The binder covers a mostly helical surface of an anti-sigma factor antagonist from Eubacteriales, where leucines and phenylalanines lie beside an arginine and a loop bearing a tyrosine. The binder is a nanobody, numbered sequentially along its chain rather than by an antibody scheme. All structures and outcomes here are computed, and none has been measured in a lab.

Target: MLDINMKENGKELTVELKGELNVGTSPELEQALKGKLEEVDKLIFDLSGLEYISSAGLRVLLFSHQTVSKNGTMIIRNLTDEVKDIFEVTGFSDAMNIE

Starting binder: EVQLVESGGGLVQPGGSLRLSCAASDYIFSDDLMGWYRQAPGKGREFVAAIFVDGLTGYADSVKGRFTISRDNSKNTVYLQMNSLRAEDTAVYYCAAIRNVNTVKDYWGQGTQVTVSS

Modelled complex:
């Protein structure tokens, strides 16, 4: 299950995720982001409620990072221990901006 | 059981180029993520580049613009084109297949040595 909460403030978009980002739920996130990434200077993923991420989920985050980085910055915040370990094992902590 | 075999390493001068290959011997991966990692003597393993089955790629900042990852699904092979090589790129390079780090086996090759030295 994945709950997506999006908060827009000017050209800053904050996306809060709760649950699991996997092959079954990643399309929901892709659809929610459709058309929004090109309009922002700053994209924040708040992953404090995210307990699991698969390679399908990492793909969505990488695509978002690359899209926003053309004109802005993407930040990932509040990784849980489980998800943080996944980012470190895959090396994606080096590919993205994590606070 | 899948085996990943790296090749293409060697000795090259700074500014030179090498192309690494990673061939899968047994099973055509439907996995979403293939990658290159490296380990220099006395250091931990470092992410280099990743490619998804649909062709989306990601790179470590230290290699972005110099290295290109690609895949040829018809040959079950992933490549790493390394240009503008520097001494700091010296390492053993490993290919990996990663689908789900928490619940599915990761597959790693034996490594190929890249040495950048004048």
């Amino acid at each position: 299950m994945l709950d997506i909460n999006m908060k827009e403030n000017g050209k800053e978009l904050t996306v809060e995720l709760k649950g699991e980002l996997n092959v079954g739920t990643s399309p929901e996130l892709e659809q929610a982001l459709k058309g929004k990434l090109e309009e922002v200077d700053k994209l924040i993923f708040d992953l404090s409620g995210l307990e699991y991420i698969s390679s399908a989920g990492l793909r969505v985050l990488l695509f978002s990072h690359q899209t926003v980085s053309k004109n802005g910055t993407m930040i990932i915040r509040n990784l849980t221990d489980e998800v943080k370990d996944i980012f470190e094992v895959t090396g994606f902590s080096d590919a993205m901006n994590i606070e | 059981e899948v085996q990943l075999v790296e090749s293409g390493g060697g000795l090259v001068q700074p500014g030179g180029s090498l192309r690494l290959s990673c061939a899968a011997s047994d099973y055509i991966f439907s996995d979403d993520l293939m990658g290159w990692y490296r380990q220099a003597p006395g250091k931990g393993r470092e992410f280099v580049a990743a490619i998804f089955v649909d062709g989306l790629t990601g790179y470590a900042d230290s290699v972005k613009g110099r290295f290109t990852i690609s895949r040829d699904n018809s040959k079950n092979t992933v490549y790493l084109q390394m240009n503008s090589l520097r001494a700091e790129d010296t390492a053993v390079y490993y290919c990996a297949a990663i689908r789900n780090v928490n619940t599915v086996k990761d597959y790693w090759g034996q490594g190929t040595q890249v040495t950048v030295s004048s």

Each variant is made from the current lead, initially the starting binder, and compared with it. Replacements are always in the binder.

After D32T, does predicted binding go down?

Result: No, it stays about level, and the lead is unchanged. Aspartate and threonine at this CDR1 position both merely graze target S55. Binder V101 loses contact with target I86, at no apparent cost.

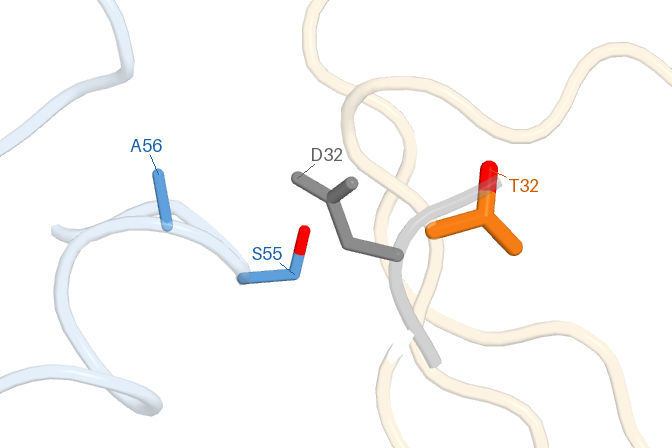
D32T near target S55 and A56, with the old side chain gray, the new one orange and target residues blue. Each close-up shows one of several predicted models, with close polar atoms joined by dashes; only those that persist from model to model count as bonds in the text.

Would D32L/F52A/D54R/L56I give a better binder?

Result: No, a far worse one is predicted, with no reliable placement on the target. In the lead's CDR2, F52 rests against target S55, L58, R59 and F92, while D54 forms a salt bridge with target R59. Removing the ring and reversing the charge could both hurt, but their effects cannot be separated here.

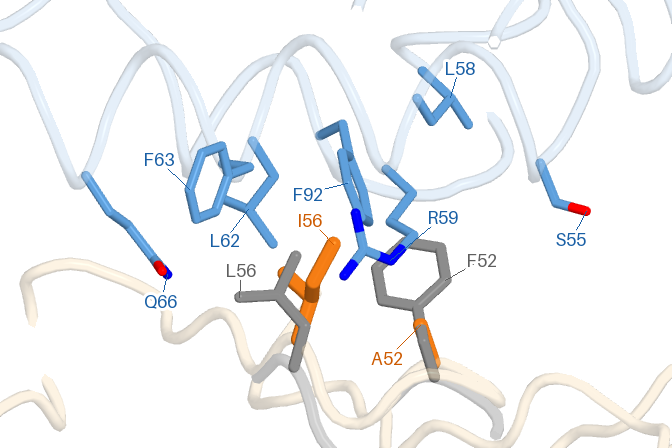
F52A and L56I, overlaid on the lead's pose, near target L58, R59, L62, F63 and F92.

Does F52Q reduce affinity for the target?

Result: Yes, predicted affinity falls sharply, and the binding pose becomes uncertain. Polar glutamine probably cannot cover the hydrophobic patch around target L58 and F92, and no other replacement makes up for the missing ring.

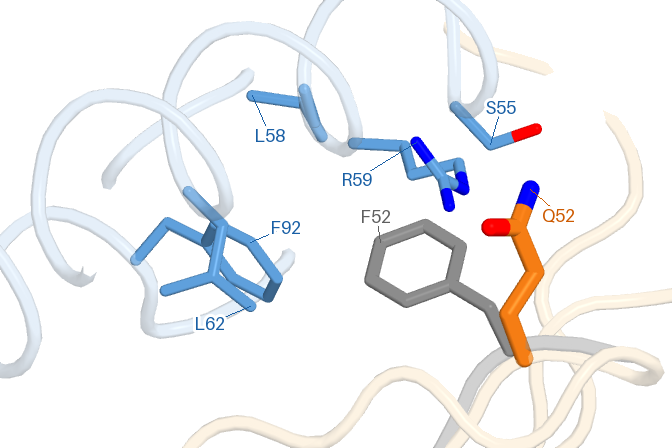
F52Q, overlaid on the lead's pose, facing target L58, R59 and F92.

How does F52Q/L56M/R99Q/T103W alter the interaction?

Result: The modelled interaction is greatly diminished, with no dependable pose. In the lead, L56 lies against target R59, L62 and F63, whereas CDR3 residues R99 and T103 make no consistent contact. F52Q alone was enough for such a loss, and the other replacements fail to rescue it.

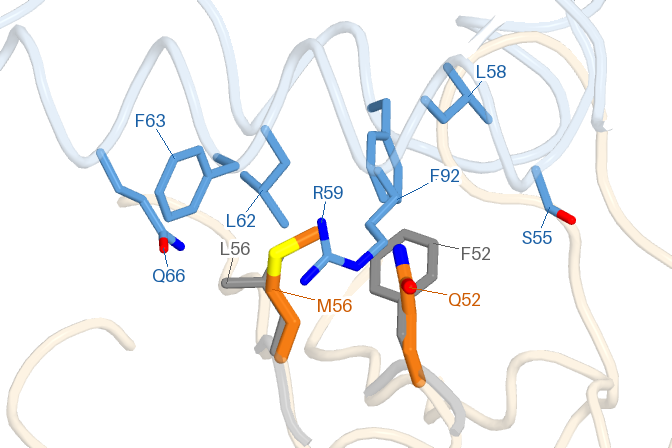
F52Q and L56M, overlaid on the lead's pose, near target R59, L62, F63 and F92.

With A50D, D32G, L56V and I98L combined as D32G/A50D/L56V/I98L, would the complex be more or less stable?

Result: Much less stable by prediction, and the binder cannot be placed with confidence. Binder A50 had touched target F92, and binder I98 target T90. Forcing a carboxylate against the target's F92 ring is a plausible cause, though no variant isolates it.

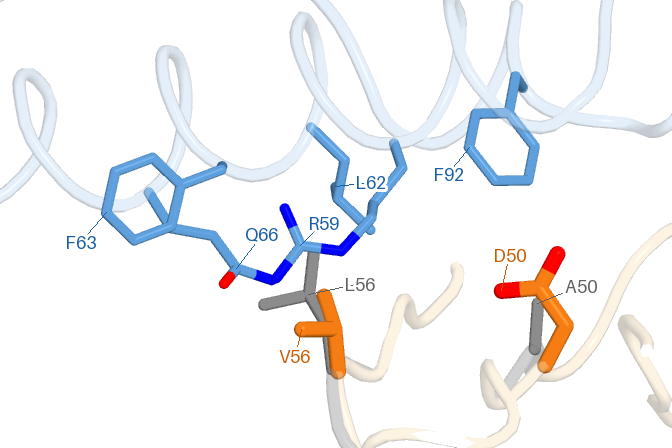
A50D and L56V, overlaid on the lead's pose, near target L62, F63 and F92.

Does predicted binding drop after N102D?

Result: No, it rises, and this variant becomes the current lead. In CDR3, N102 sat against target Y52 and I86, while D102 only brushes that tyrosine. Binder V101 also leaves target I86. These reduced contacts do not explain the gain.

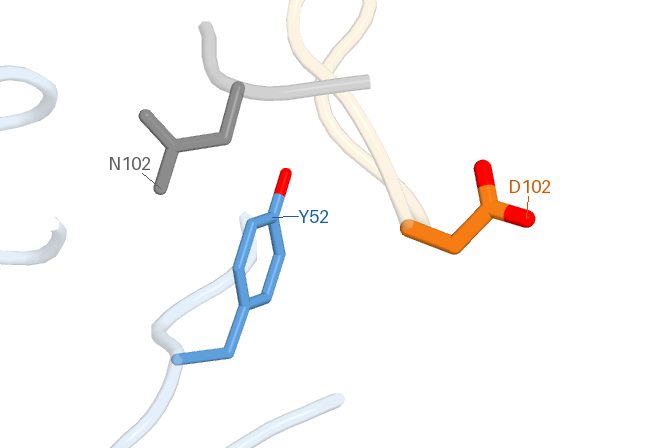
N102D beside target Y52, with the earlier binder overlaid on the new pose.

Would D54E/G58L/V101D/T103G improve on the current lead?

Result: No, the predicted binder is about equivalent and is not kept. E54 preserves the salt bridge to target R59, and the new CDR2 leucine reaches target L62, F92 and A95. However, binder F47 and A50 lose target F92, and position 103 loses its backbone hydrogen bond to target Y52. Gains and losses may cancel.

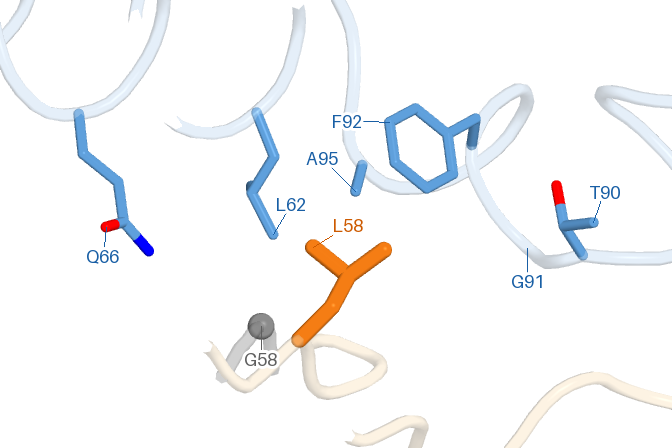
G58L among target L62, Q66, F92 and A95.

Does F52L/V101E/D102L/T103V lower affinity?

Result: Yes, computed affinity is far lower, and no trustworthy pose emerges. The variant removes the ring covering target L58, R59, L62 and F92, and alters three CDR3 residues near target Y52. Either region could be responsible.

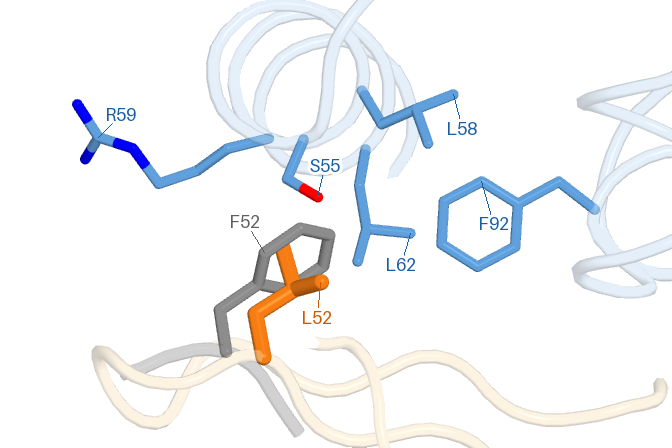
F52L near target L58, R59, L62 and F92.

What does L56I do to the interaction?

Result: The predicted interaction is diminished, so leucine stays. Both isomers touch target R59, L62 and F63, leaving the loss unexplained by contacts. Isoleucine branches closer to the backbone, which may fit this version of CDR2 less well.

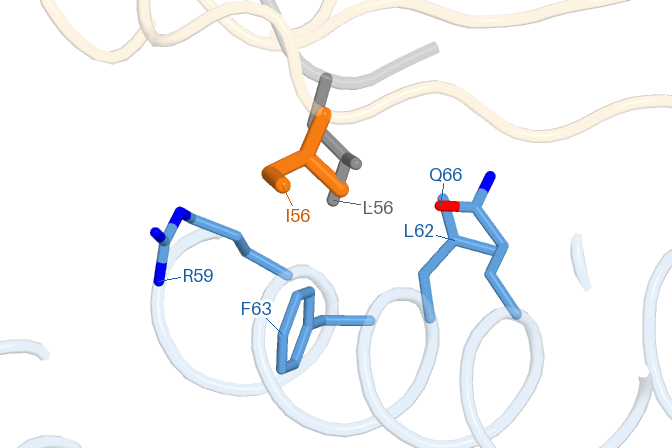
L56I against target R59, L62 and F63.

If D106I went into the binder, would the complex be more or less stable?

Result: More stable, as modelled, and D106I joins N102D in the current lead. The CDR3 aspartate hardly reached target V89, whereas isoleucine packs against it. Pairing two nonpolar side chains probably helps, even though binder L33 loses contact with target T90.

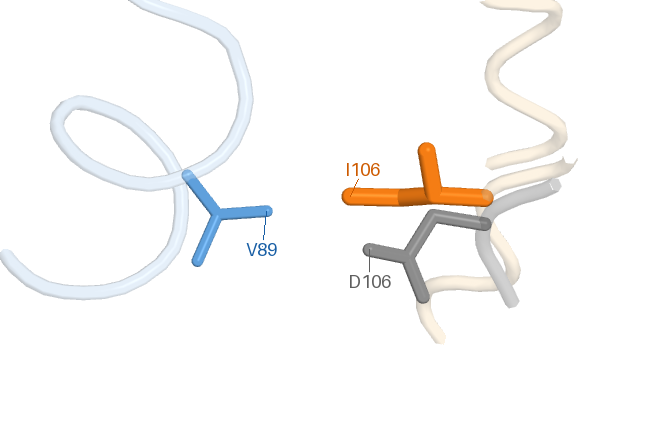
D106I beside target V89.

With I106 in place, does binding go down after L56I?

Result: Yes, predicted binding falls, and the lead stands. This time isoleucine keeps target R59 but loses target L62 and F63. A new backbone hydrogen bond from binder V101 to target Y52 apparently does not repay the lost hydrophobic contact.

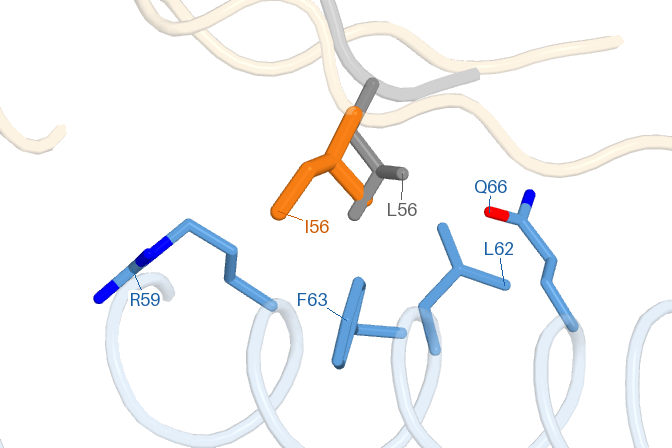
L56I near target R59, L62, F63 and Q66.

Would choosing G58S give a better binder?

Result: No, a worse one is expected. Glycine only skimmed target L62 and Q66. Serine rests on that leucine, but binder L33 and A50 lose target F92. A small polar group may disturb this hydrophobic area without filling it.

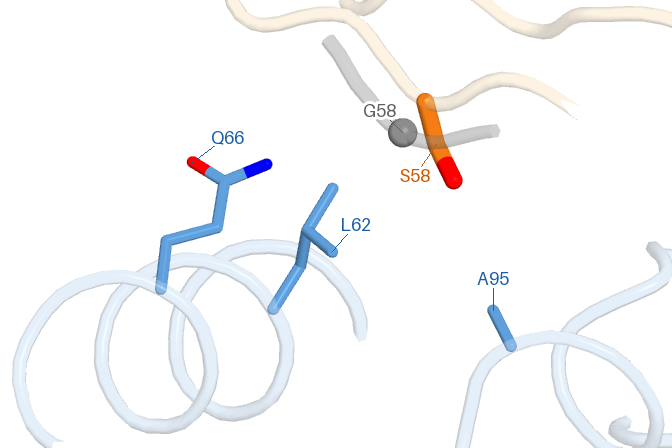
G58S near target L62, Q66 and A95.

Does D54Y reduce affinity?

Result: Yes, predicted affinity drops steeply, leaving no well-defined pose. Tyrosine is bulky and cannot form the salt bridge to target R59. Together with the tolerated glutamate variant and the poor arginine variant, this suggests that position 54 needs a negative charge.

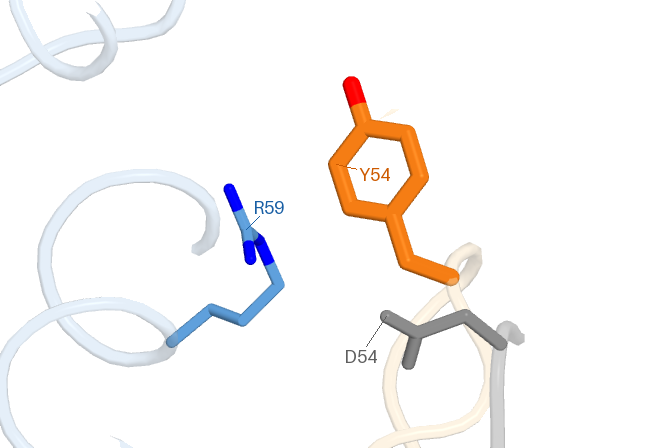
D54Y beside target R59.

How does T103M change the interaction?

Result: The computed interaction is essentially unaltered, and threonine stays. Both residues hydrogen-bond to target Y52 through their backbone, which may be why this side-chain swap matters little.

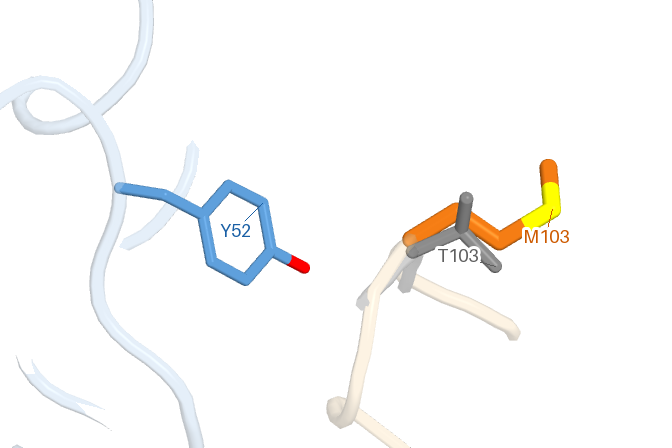
T103M beside target Y52.

Would F52A/L56I/G58L/V104L make the complex more or less stable?

Result: Far more stable in the prediction, and all four replacements enter the current lead. Of the old ring's contacts, A52 keeps only target R59, but binder L58 now spans target L62, H65, F92, A95 and M96. I56 retains target R59, L62 and F63. In CDR3, position 104 trades target I86 for V89 and T90. Elsewhere, binder L33 gains target L58, and binder I98 shifts from target T90 to F92.

Earlier, F52A appeared in a far worse variant, L56I hurt alone, and G58L was part of a neutral variant that kept F52. Perhaps the leucine at 58 takes over the hydrophobic patch while removing the ring lets its neighbours settle. No single replacement can be credited.

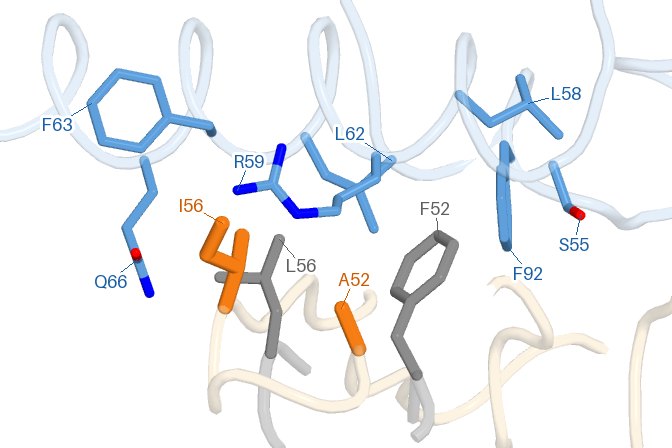
L56I and F52A near target L58, R59, L62, F63 and F92.

After D31K/I98L/N100S/I106L, does binding weaken?

Result: Yes, modelled binding goes down, and the variant is dropped. Binder N100 had hydrogen-bonded to target Y52, I53 and S55, while serine bonds only to the last. Binder D102 and T103 also lose their backbone bonds to target Y52. In CDR1, K31 gives up target A56. Binder L98 adds target T90, and L106 moves there from target V89. The thinner hydrogen-bond network is a likely cause, though untested alone.

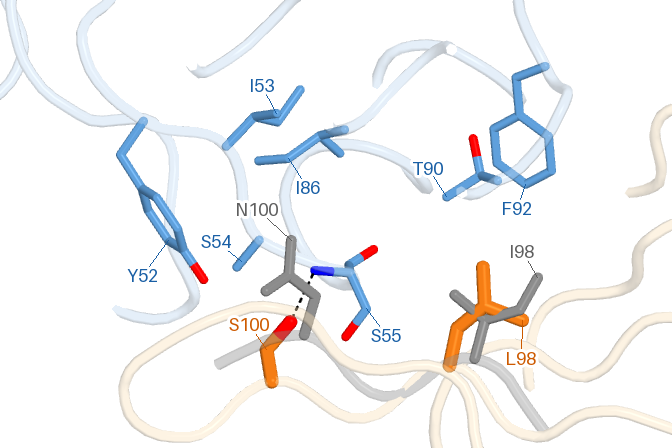
N100S and I98L near target Y52, I53, S54, S55, T90 and F92.

Does D102N reduce the binder's affinity?

Result: No, predicted affinity is about the same, and D102 stays. Either residue makes a backbone hydrogen bond to target Y52. Aspartate's earlier advantage therefore seems to depend on the surrounding interface.

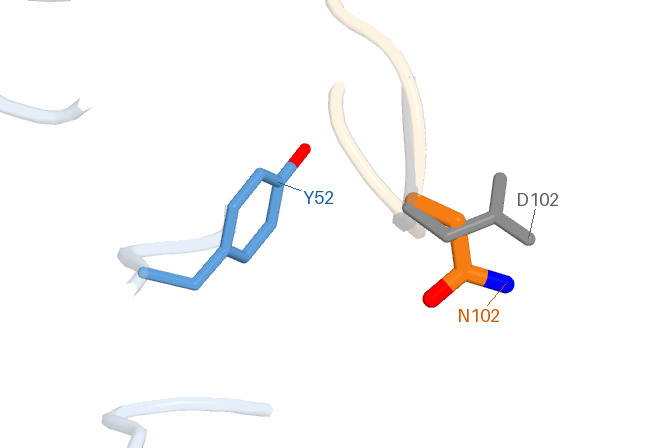
D102N beside target Y52.

The best design overall carries F52A/L56I/G58L/N102D/V104L/D106I. Its interface is modelled with confidence, and it is predicted to bind far better than the starting binder.

Final binder: EVQLVESGGGLVQPGGSLRLSCAASDYIFSDDLMGWYRQAPGKGREFVAAIAVDGITLYADSVKGRFTISRDNSKNTVYLQMNSLRAEDTAVYYCAAIRNVDTLKIYWGQGTQVTVSS

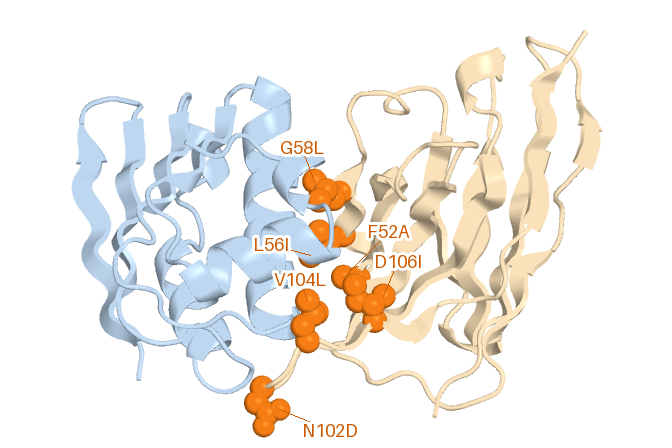
The final complex, with the target pale blue, the binder pale orange and side chains that differ from the start as orange spheres.

The predictions favor nonpolar cover over target L58, L62 and F92. Binder F52 can supply it, but the best combination pairs leucine at 58 with alanine at 52, supported by binder L33, F47, A50 and I98. Position 56 suits an aliphatic side chain against target L62 and F63, with leucine preferred to isoleucine while F52 remains. Aliphatic residues at binder 104 and 106 suit the area around target V89.

Around this core, the favored design has an acid at 54 for target R59, and hydrogen bonds from binder Y37 to target T90 and from binder T57 to target Q66. Binder N100 ties into the target's Y52 to S55 stretch, while positions 102 and 103 bond through their backbones and tolerate some change.

The predictions argue against losing the acid at 54, placing serine at 58, or removing F52 without replacing its hydrophobic contacts. Less certainly, they also disfavor a charge at 50 and shortening N100.